Ranking nanobody variants against a pyrophosphokinase

The target is 2-amino-4-hydroxy-6-hydroxymethyldihydropteridine pyrophosphokinase.

Target sequence: MTQHKAFIALGSNLGKPMDNILSALKALNNDSRWQLLAYSSLYGSKPMGPQDQPDYVNAVCSVSTSLPAAELLQALHDIEDAFGRKRVRHWGERTLDLDLLLFDEQQHQSDSLRVPHPGLYERSFVLYPLVEIAADKLLPNGNTAKQQTETLTEEGLDVLICRSDITI

Starting nanobody, numbered sequentially along the chain: QVQLVESGGGLVQAGGSLRLSCAASGFTFSRYIMAWYRQAPGKQRELVAAIDSDGDTDYADFVKGRFTISRGNAKNTVYLQMNSLSVEDTAVYYCATKPDRSIFFSKIYWGQGTQVTVSS

Backbone model:
């Protein structure tokens, strides 16, 4: 079976966001459809959208899988749904968000599957966690993940839980 | 290319009603959250109502049951029925959208806005 390396972003700002991310990492680690390879610290940041929503908690992880990108994305959506779709607000708030950032060197640009994820290049709360686990990862624009952070600021991004303190 | 085109704004007397429409194209409408925002002069743009891909709705507190958001997925259109309008509702009303997945990474797409003016 051909194995693919994929990078997944995790986000939460509803309920207990740090607990949600940790539970999601445990769920990813216990799933037989892939092997969890690495995960970042948990980061906190200010919301991008409506400012009356809670701060974000974000992390990035990597997995090895034999699933094609579209099937991996669907599996991630099923995990999101299992964390509940009951929301206090329908705009800007989520118990869990799982996004496919990168899938090997593949590029997909359909409405149902976009890799590299279009938000990857401009989001400190995803790029800094990605650098923590894959600083040398080459992006399609020719920059490494680390080089890409040079276009961004670390301002407003805090490490909430260091990777070394995470037990999953 | 995401396009949002609002219509239905205009001048209305206090106590009156208006129905706003927003025609959407360039994305899979049924997978997106749709929302209405408004902005009065000198104020920040504020959420009025939102409706997710499952049809669940959320309203700002100031709406107080006067407005109803709905969506017609077959027509790629979102609506705002506005009843019992008052002068405080005078603003430019904007249609907005983002995917119902990838909430933290997705940007909000905006329409051009439609003016609602409520006269006393």

Every structure and binding outcome here is predicted by modeling rather than measured.

Trial 1 makes the change I33Y in the binder's CDR1, where isoleucine rests against target W91. The variant ranks lower, so the starting design remains the incumbent, the best so far. No reliable pose emerges, but tyrosine may be too bulky beside the tryptophan.

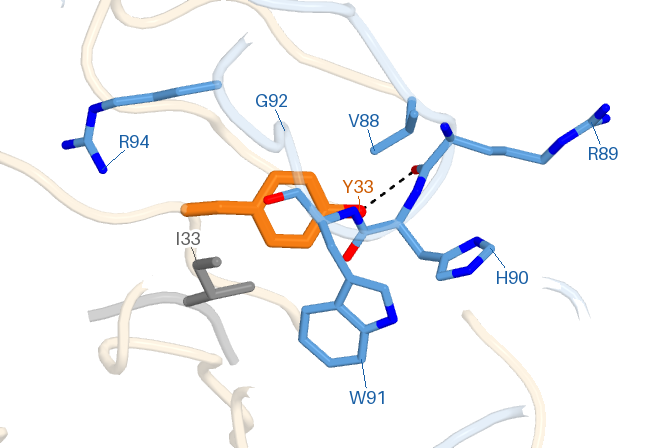
I33Y near target H90, W91 and G92, with the old side chain gray, the new one orange and target residues blue. In every panel, a dashed line is a polar contact in that particular model; the text counts only contacts that most of the models share.

Trial 2 tests R101K in CDR3. The arginine forms salt bridges with target E80 and D81, and both touches target H77 and hydrogen-bonds to its backbone. Predicted binding is weaker, and the pose is uncertain. Since lysine keeps the charge, arginine's reach and its several hydrogen-bond donors probably matter along this helix.

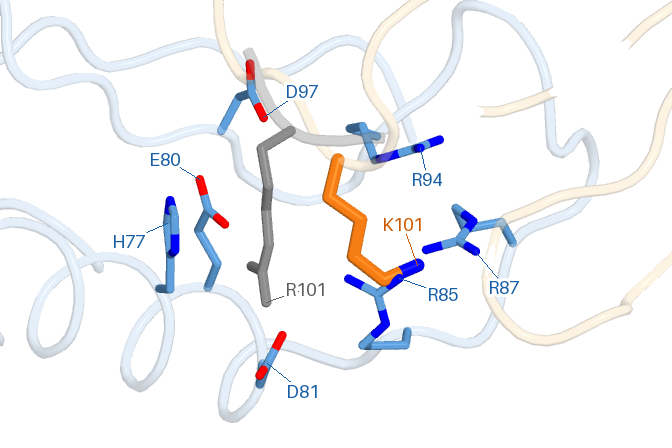
R101K laid onto the earlier pose, near target H77, E80 and D81.

Trial 3 pairs I103P with F105L in CDR3. I103 touches target G92 and R94, and its backbone hydrogen-bonds to target D97. F105 sits among target A9, D99, H117, R123, F125 and V126. The pair ranks higher and is carried forward.

P103 lies against target R94 and D97 without that hydrogen bond, while L105 keeps most of the ring's neighbors and a backbone bond to target R123. Proline may stiffen the loop, or leucine may fit more easily, but their effects cannot be separated.

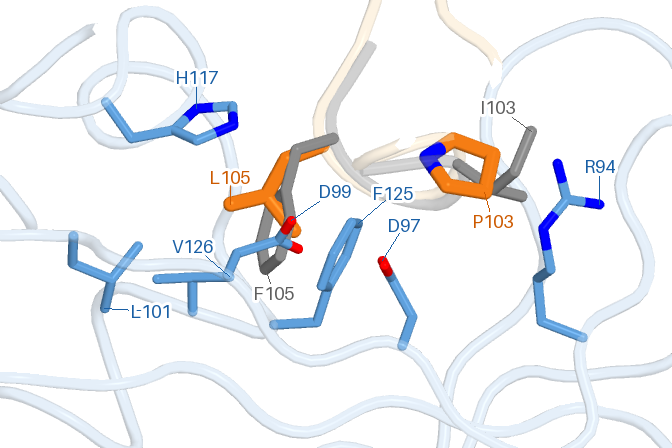
I103P and F105L among target R94, D97, H117 and F125.

Trial 4 combines D100N and R101A. Binder D100 makes a salt bridge and a backbone hydrogen bond with target R94, and R101 pairs with target E80 and D81. This is a far poorer predicted binder, with no dependable pose. Removing two neighboring charges, each matched to the target, is the likely cause.

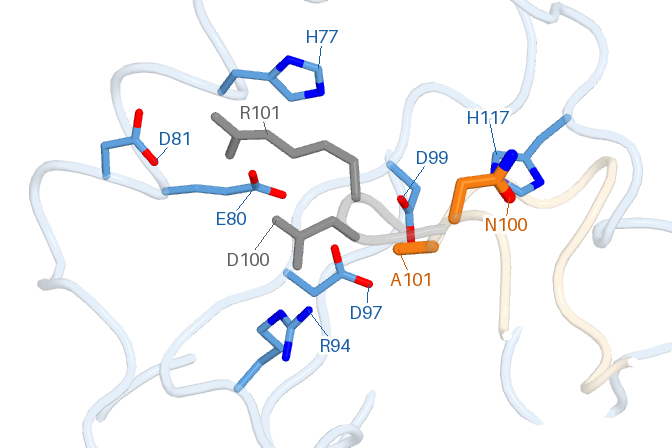
D100N and R101A laid onto the earlier pose, near target E80, D81 and R94.

Trial 5 introduces R31L in CDR1, where arginine only grazes target D111 and S112. Predicted binding is stronger, and the change joins the incumbent. Leucine makes no lasting contact with the target, so the contacts leave the gain unexplained.

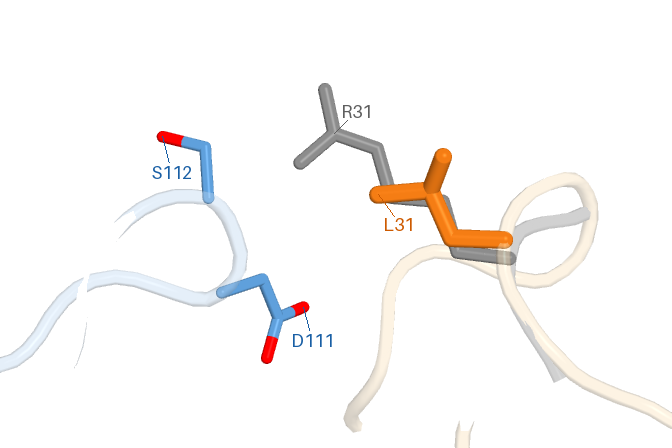
R31L near target D111 and S112.

Trial 6 makes F27L, at a CDR1 residue that brushes target D111. The rank is about the same, and the incumbent keeps F27. Leucine is just as peripheral. Binder L31 and Y32 gain contacts with target D111 while binder Y37 loses target P50, shifts that may offset each other.

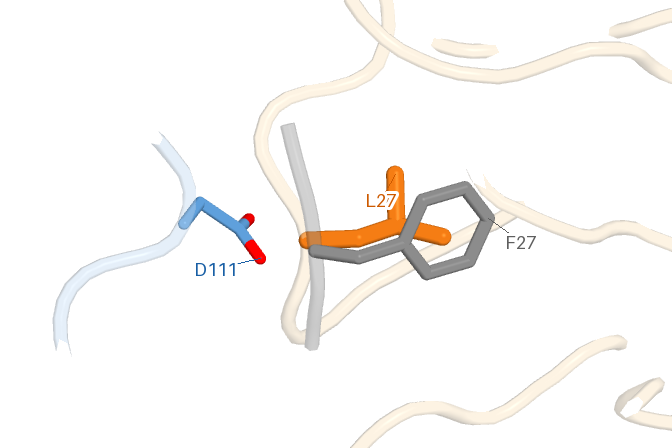
F27L near target D111.

Trial 7 tests T57N in CDR2, where threonine lightly touches target V88. The variant is a better predicted binder and becomes the incumbent. Asparagine only skims target H90, too little to account for the result.

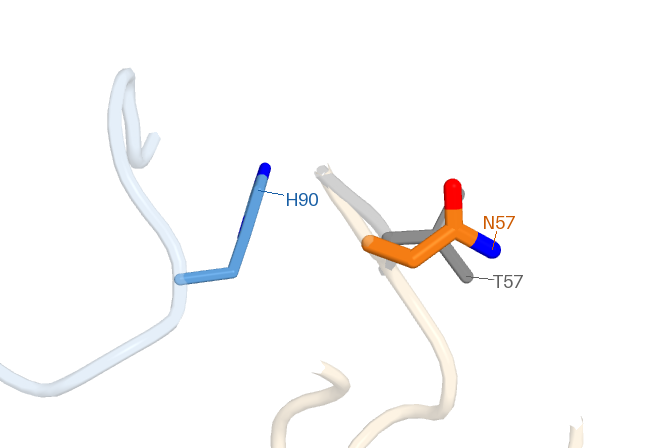
T57N near target H90.

Trial 8 makes P103M, replacing the proline that lies against target G92, R94 and D97. It ranks lower. Methionine meets target D97 and D99, and the pose shifts, separating binder Y37 from target P50 and D52, and binder L47 from target W91. A longer side chain on a freer backbone may seat the loop differently.

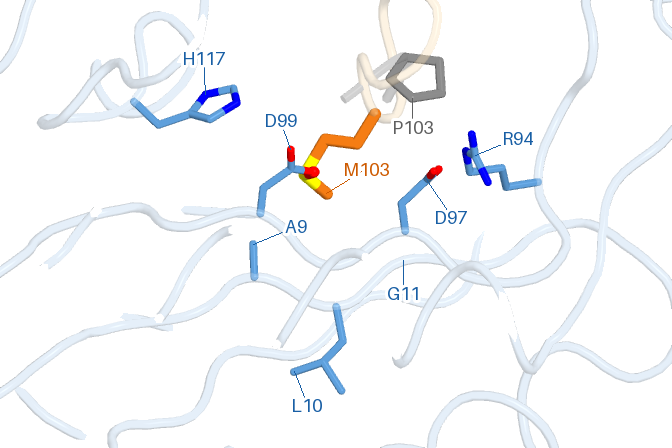
P103M among target R94, D97, D99 and H117.

Trial 9 applies D52N to the binder's CDR2. This aspartate forms a salt bridge with target R87 and hydrogen-bonds to target H90. Predicted binding weakens. Asparagine holds no consistent contact, and binder D58 loses its bond to the backbone of target H90. Because the size hardly changes, the negative charge appears to be what counts.

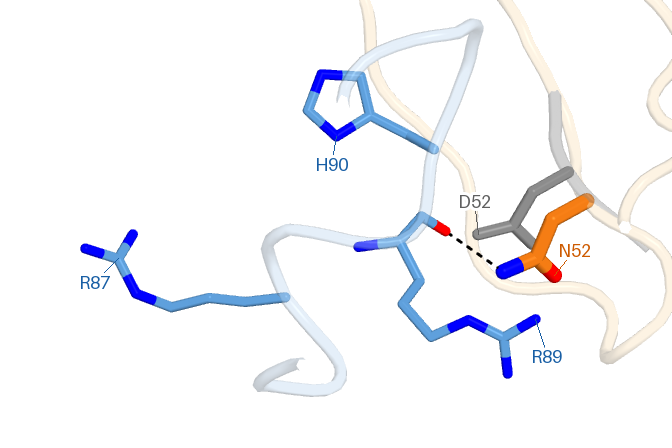
Binder D52N near target R87, R89 and H90.

Trial 10 introduces S106Q in CDR3, where serine is in faint contact with target R123. The variant ranks far lower. Glutamine finds no stable partner, and the binder moves, losing the same Y37 and L47 contacts as in trial 8. A small residue here may support the loop's shape despite touching so little.

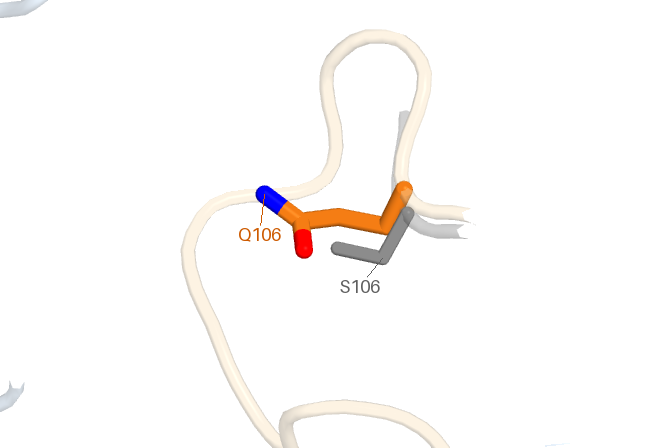
S106Q with the old binder laid onto the new pose and no target residue close enough to draw.

Trial 11 tests A96L at the base of CDR3, where alanine adjoins target W91. Predicted binding is much weaker. Leucine still touches the tryptophan, but binder L47 no longer does, and binder D52 and D56 lose their packing against target H90. Target R85 gains a salt bridge with binder D100 but also lies near the like charge of binder R101. The added bulk probably displaces the target loop carrying H90 and W91.

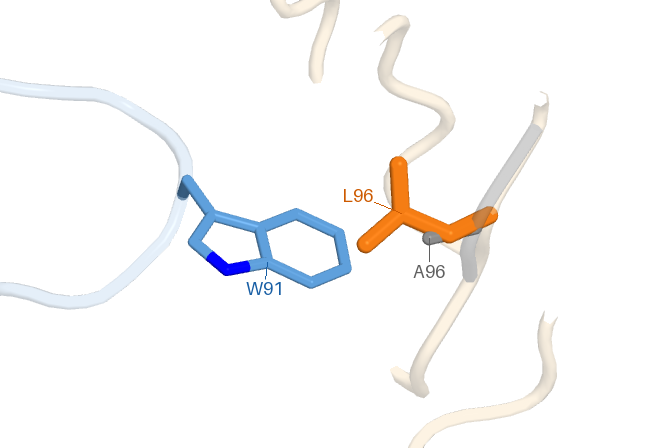
A96L beside target W91.

Trial 12 makes P103E, again replacing the proline next to target G92, R94 and D97. The result is a much poorer predicted binder. E103 gains a salt bridge with target R94 and a backbone bond to target D97, yet binder D52 loses its bonds to target R87 and H90. As with methionine, giving up proline seems to disturb contacts elsewhere, outweighing an attractive local charge pair.

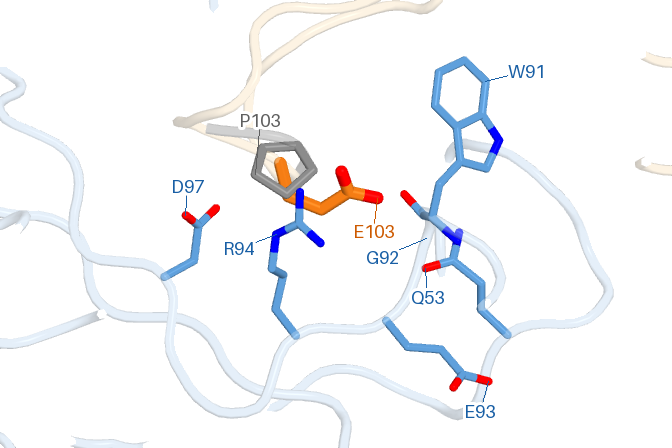
P103E among target G92, R94 and D97.

Trial 13 joins D56Q in CDR2 with A96V. The aspartate leans on target H90, and the alanine on target W91. Together the changes rank lower. Q56 just reaches target R87, and V96 keeps contact with target W91 while binder I108 loses it. Crowding at position 96 would agree with trial 11, although glutamine may contribute.

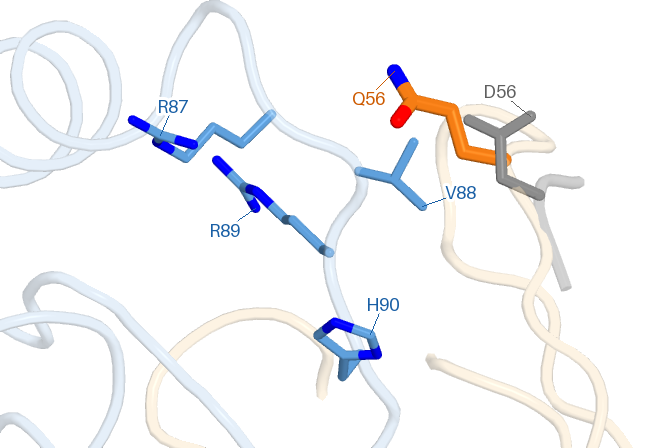
D56Q near target R87, R89 and H90.

Trial 14 makes the single change D56G, removing the side chain that rests on target H90. Predicted binding strengthens, and glycine enters the incumbent. It retains only a glancing contact with that histidine. The contacts offer no explanation, though glycine's backbone freedom may suit the CDR2 turn.

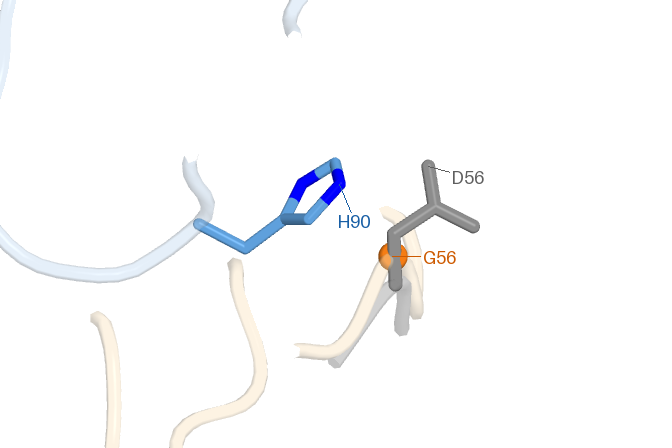
D56G near target H90.

Trial 15 combines A50D in CDR2 with P103L. The alanine touches target W91, and the proline target G92, R94 and D97. The variant ranks far lower and cannot be placed reliably. A charge against the tryptophan ring could be costly, as could losing proline's constraint, but neither is isolated.

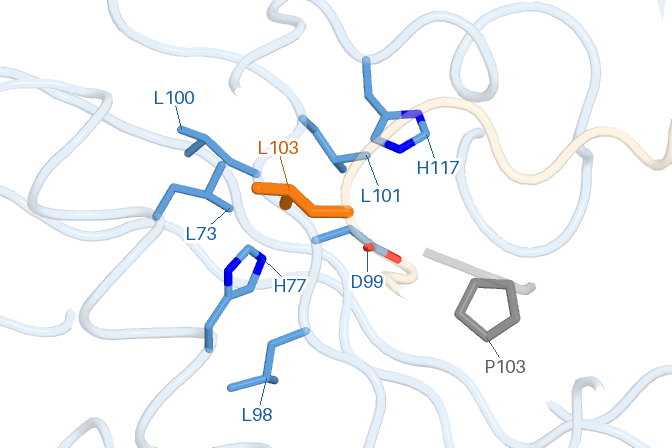
P103L laid onto the earlier pose, near target H77, D99 and H117.

Trial 16 pairs I33Y with F104W. I33 contacts target W91, while F104 nestles among target G11, S12, N13, Y56 and R94. Predicted binding is far weaker, with no trustworthy pose. I33Y alone lowered the rank of an earlier design less sharply, which hints that tryptophan overfills the site at 104, though it is not tested alone.

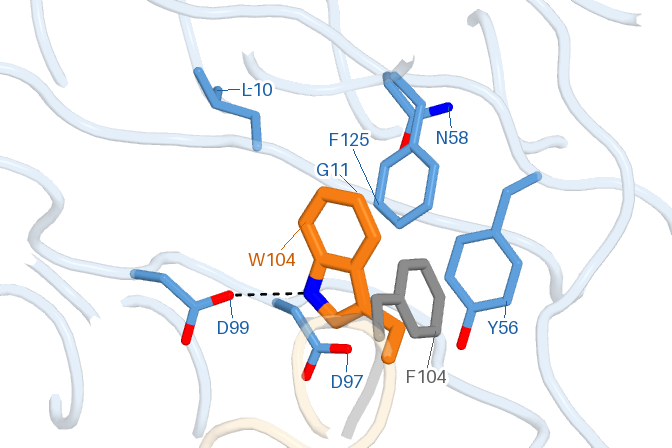
F104W among target G11, Y56, N58 and F125.

The best design overall is the incumbent from trial 14. It carries R31L, D56G, T57N, I103P and F105L, ranks far higher than the start, and has a confidently predicted interface.

Final sequence: QVQLVESGGGLVQAGGSLRLSCAASGFTFSLYIMAWYRQAPGKQRELVAAIDSDGGNDYADFVKGRFTISRGNAKNTVYLQMNSLSVEDTAVYYCATKPDRSPFLSKIYWGQGTQVTVSS

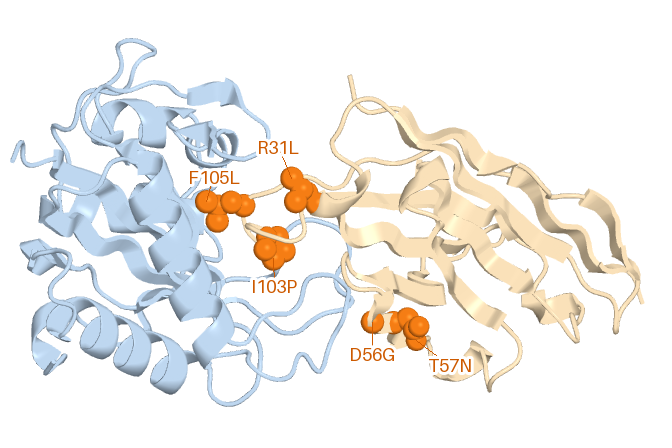
The final complex, with the target pale blue, the binder pale orange and side chains that differ from the start as orange spheres.

The predictions favor a binder that cradles target W91 with I33, A35, Y37, L47, A50, A96, K98 and I108. Isoleucine at 33 and alanine at 96 are preferred to the larger residues tried, and a charge at 50 is suspect.

They also favor matched charges: binder D52 with target R87, binder D58 with target R89, binder D100 with target R87 and R94, and binder R101 with target E80 and D81. Even the conservative changes D52N and R101K weaken predicted binding.

Further along CDR3, the favored design has S102 hydrogen-bonding to target D97, D99 and H117, then proline at 103, phenylalanine at 104, leucine at 105 against target F125 and V126, and a small serine at 106. At the binder's rim, L31, G56 and N57 are preferred despite making little contact. Above all, the predictions advise against added bulk around target W91, neutralized salt bridges, and longer side chains at binder positions 103 and 106.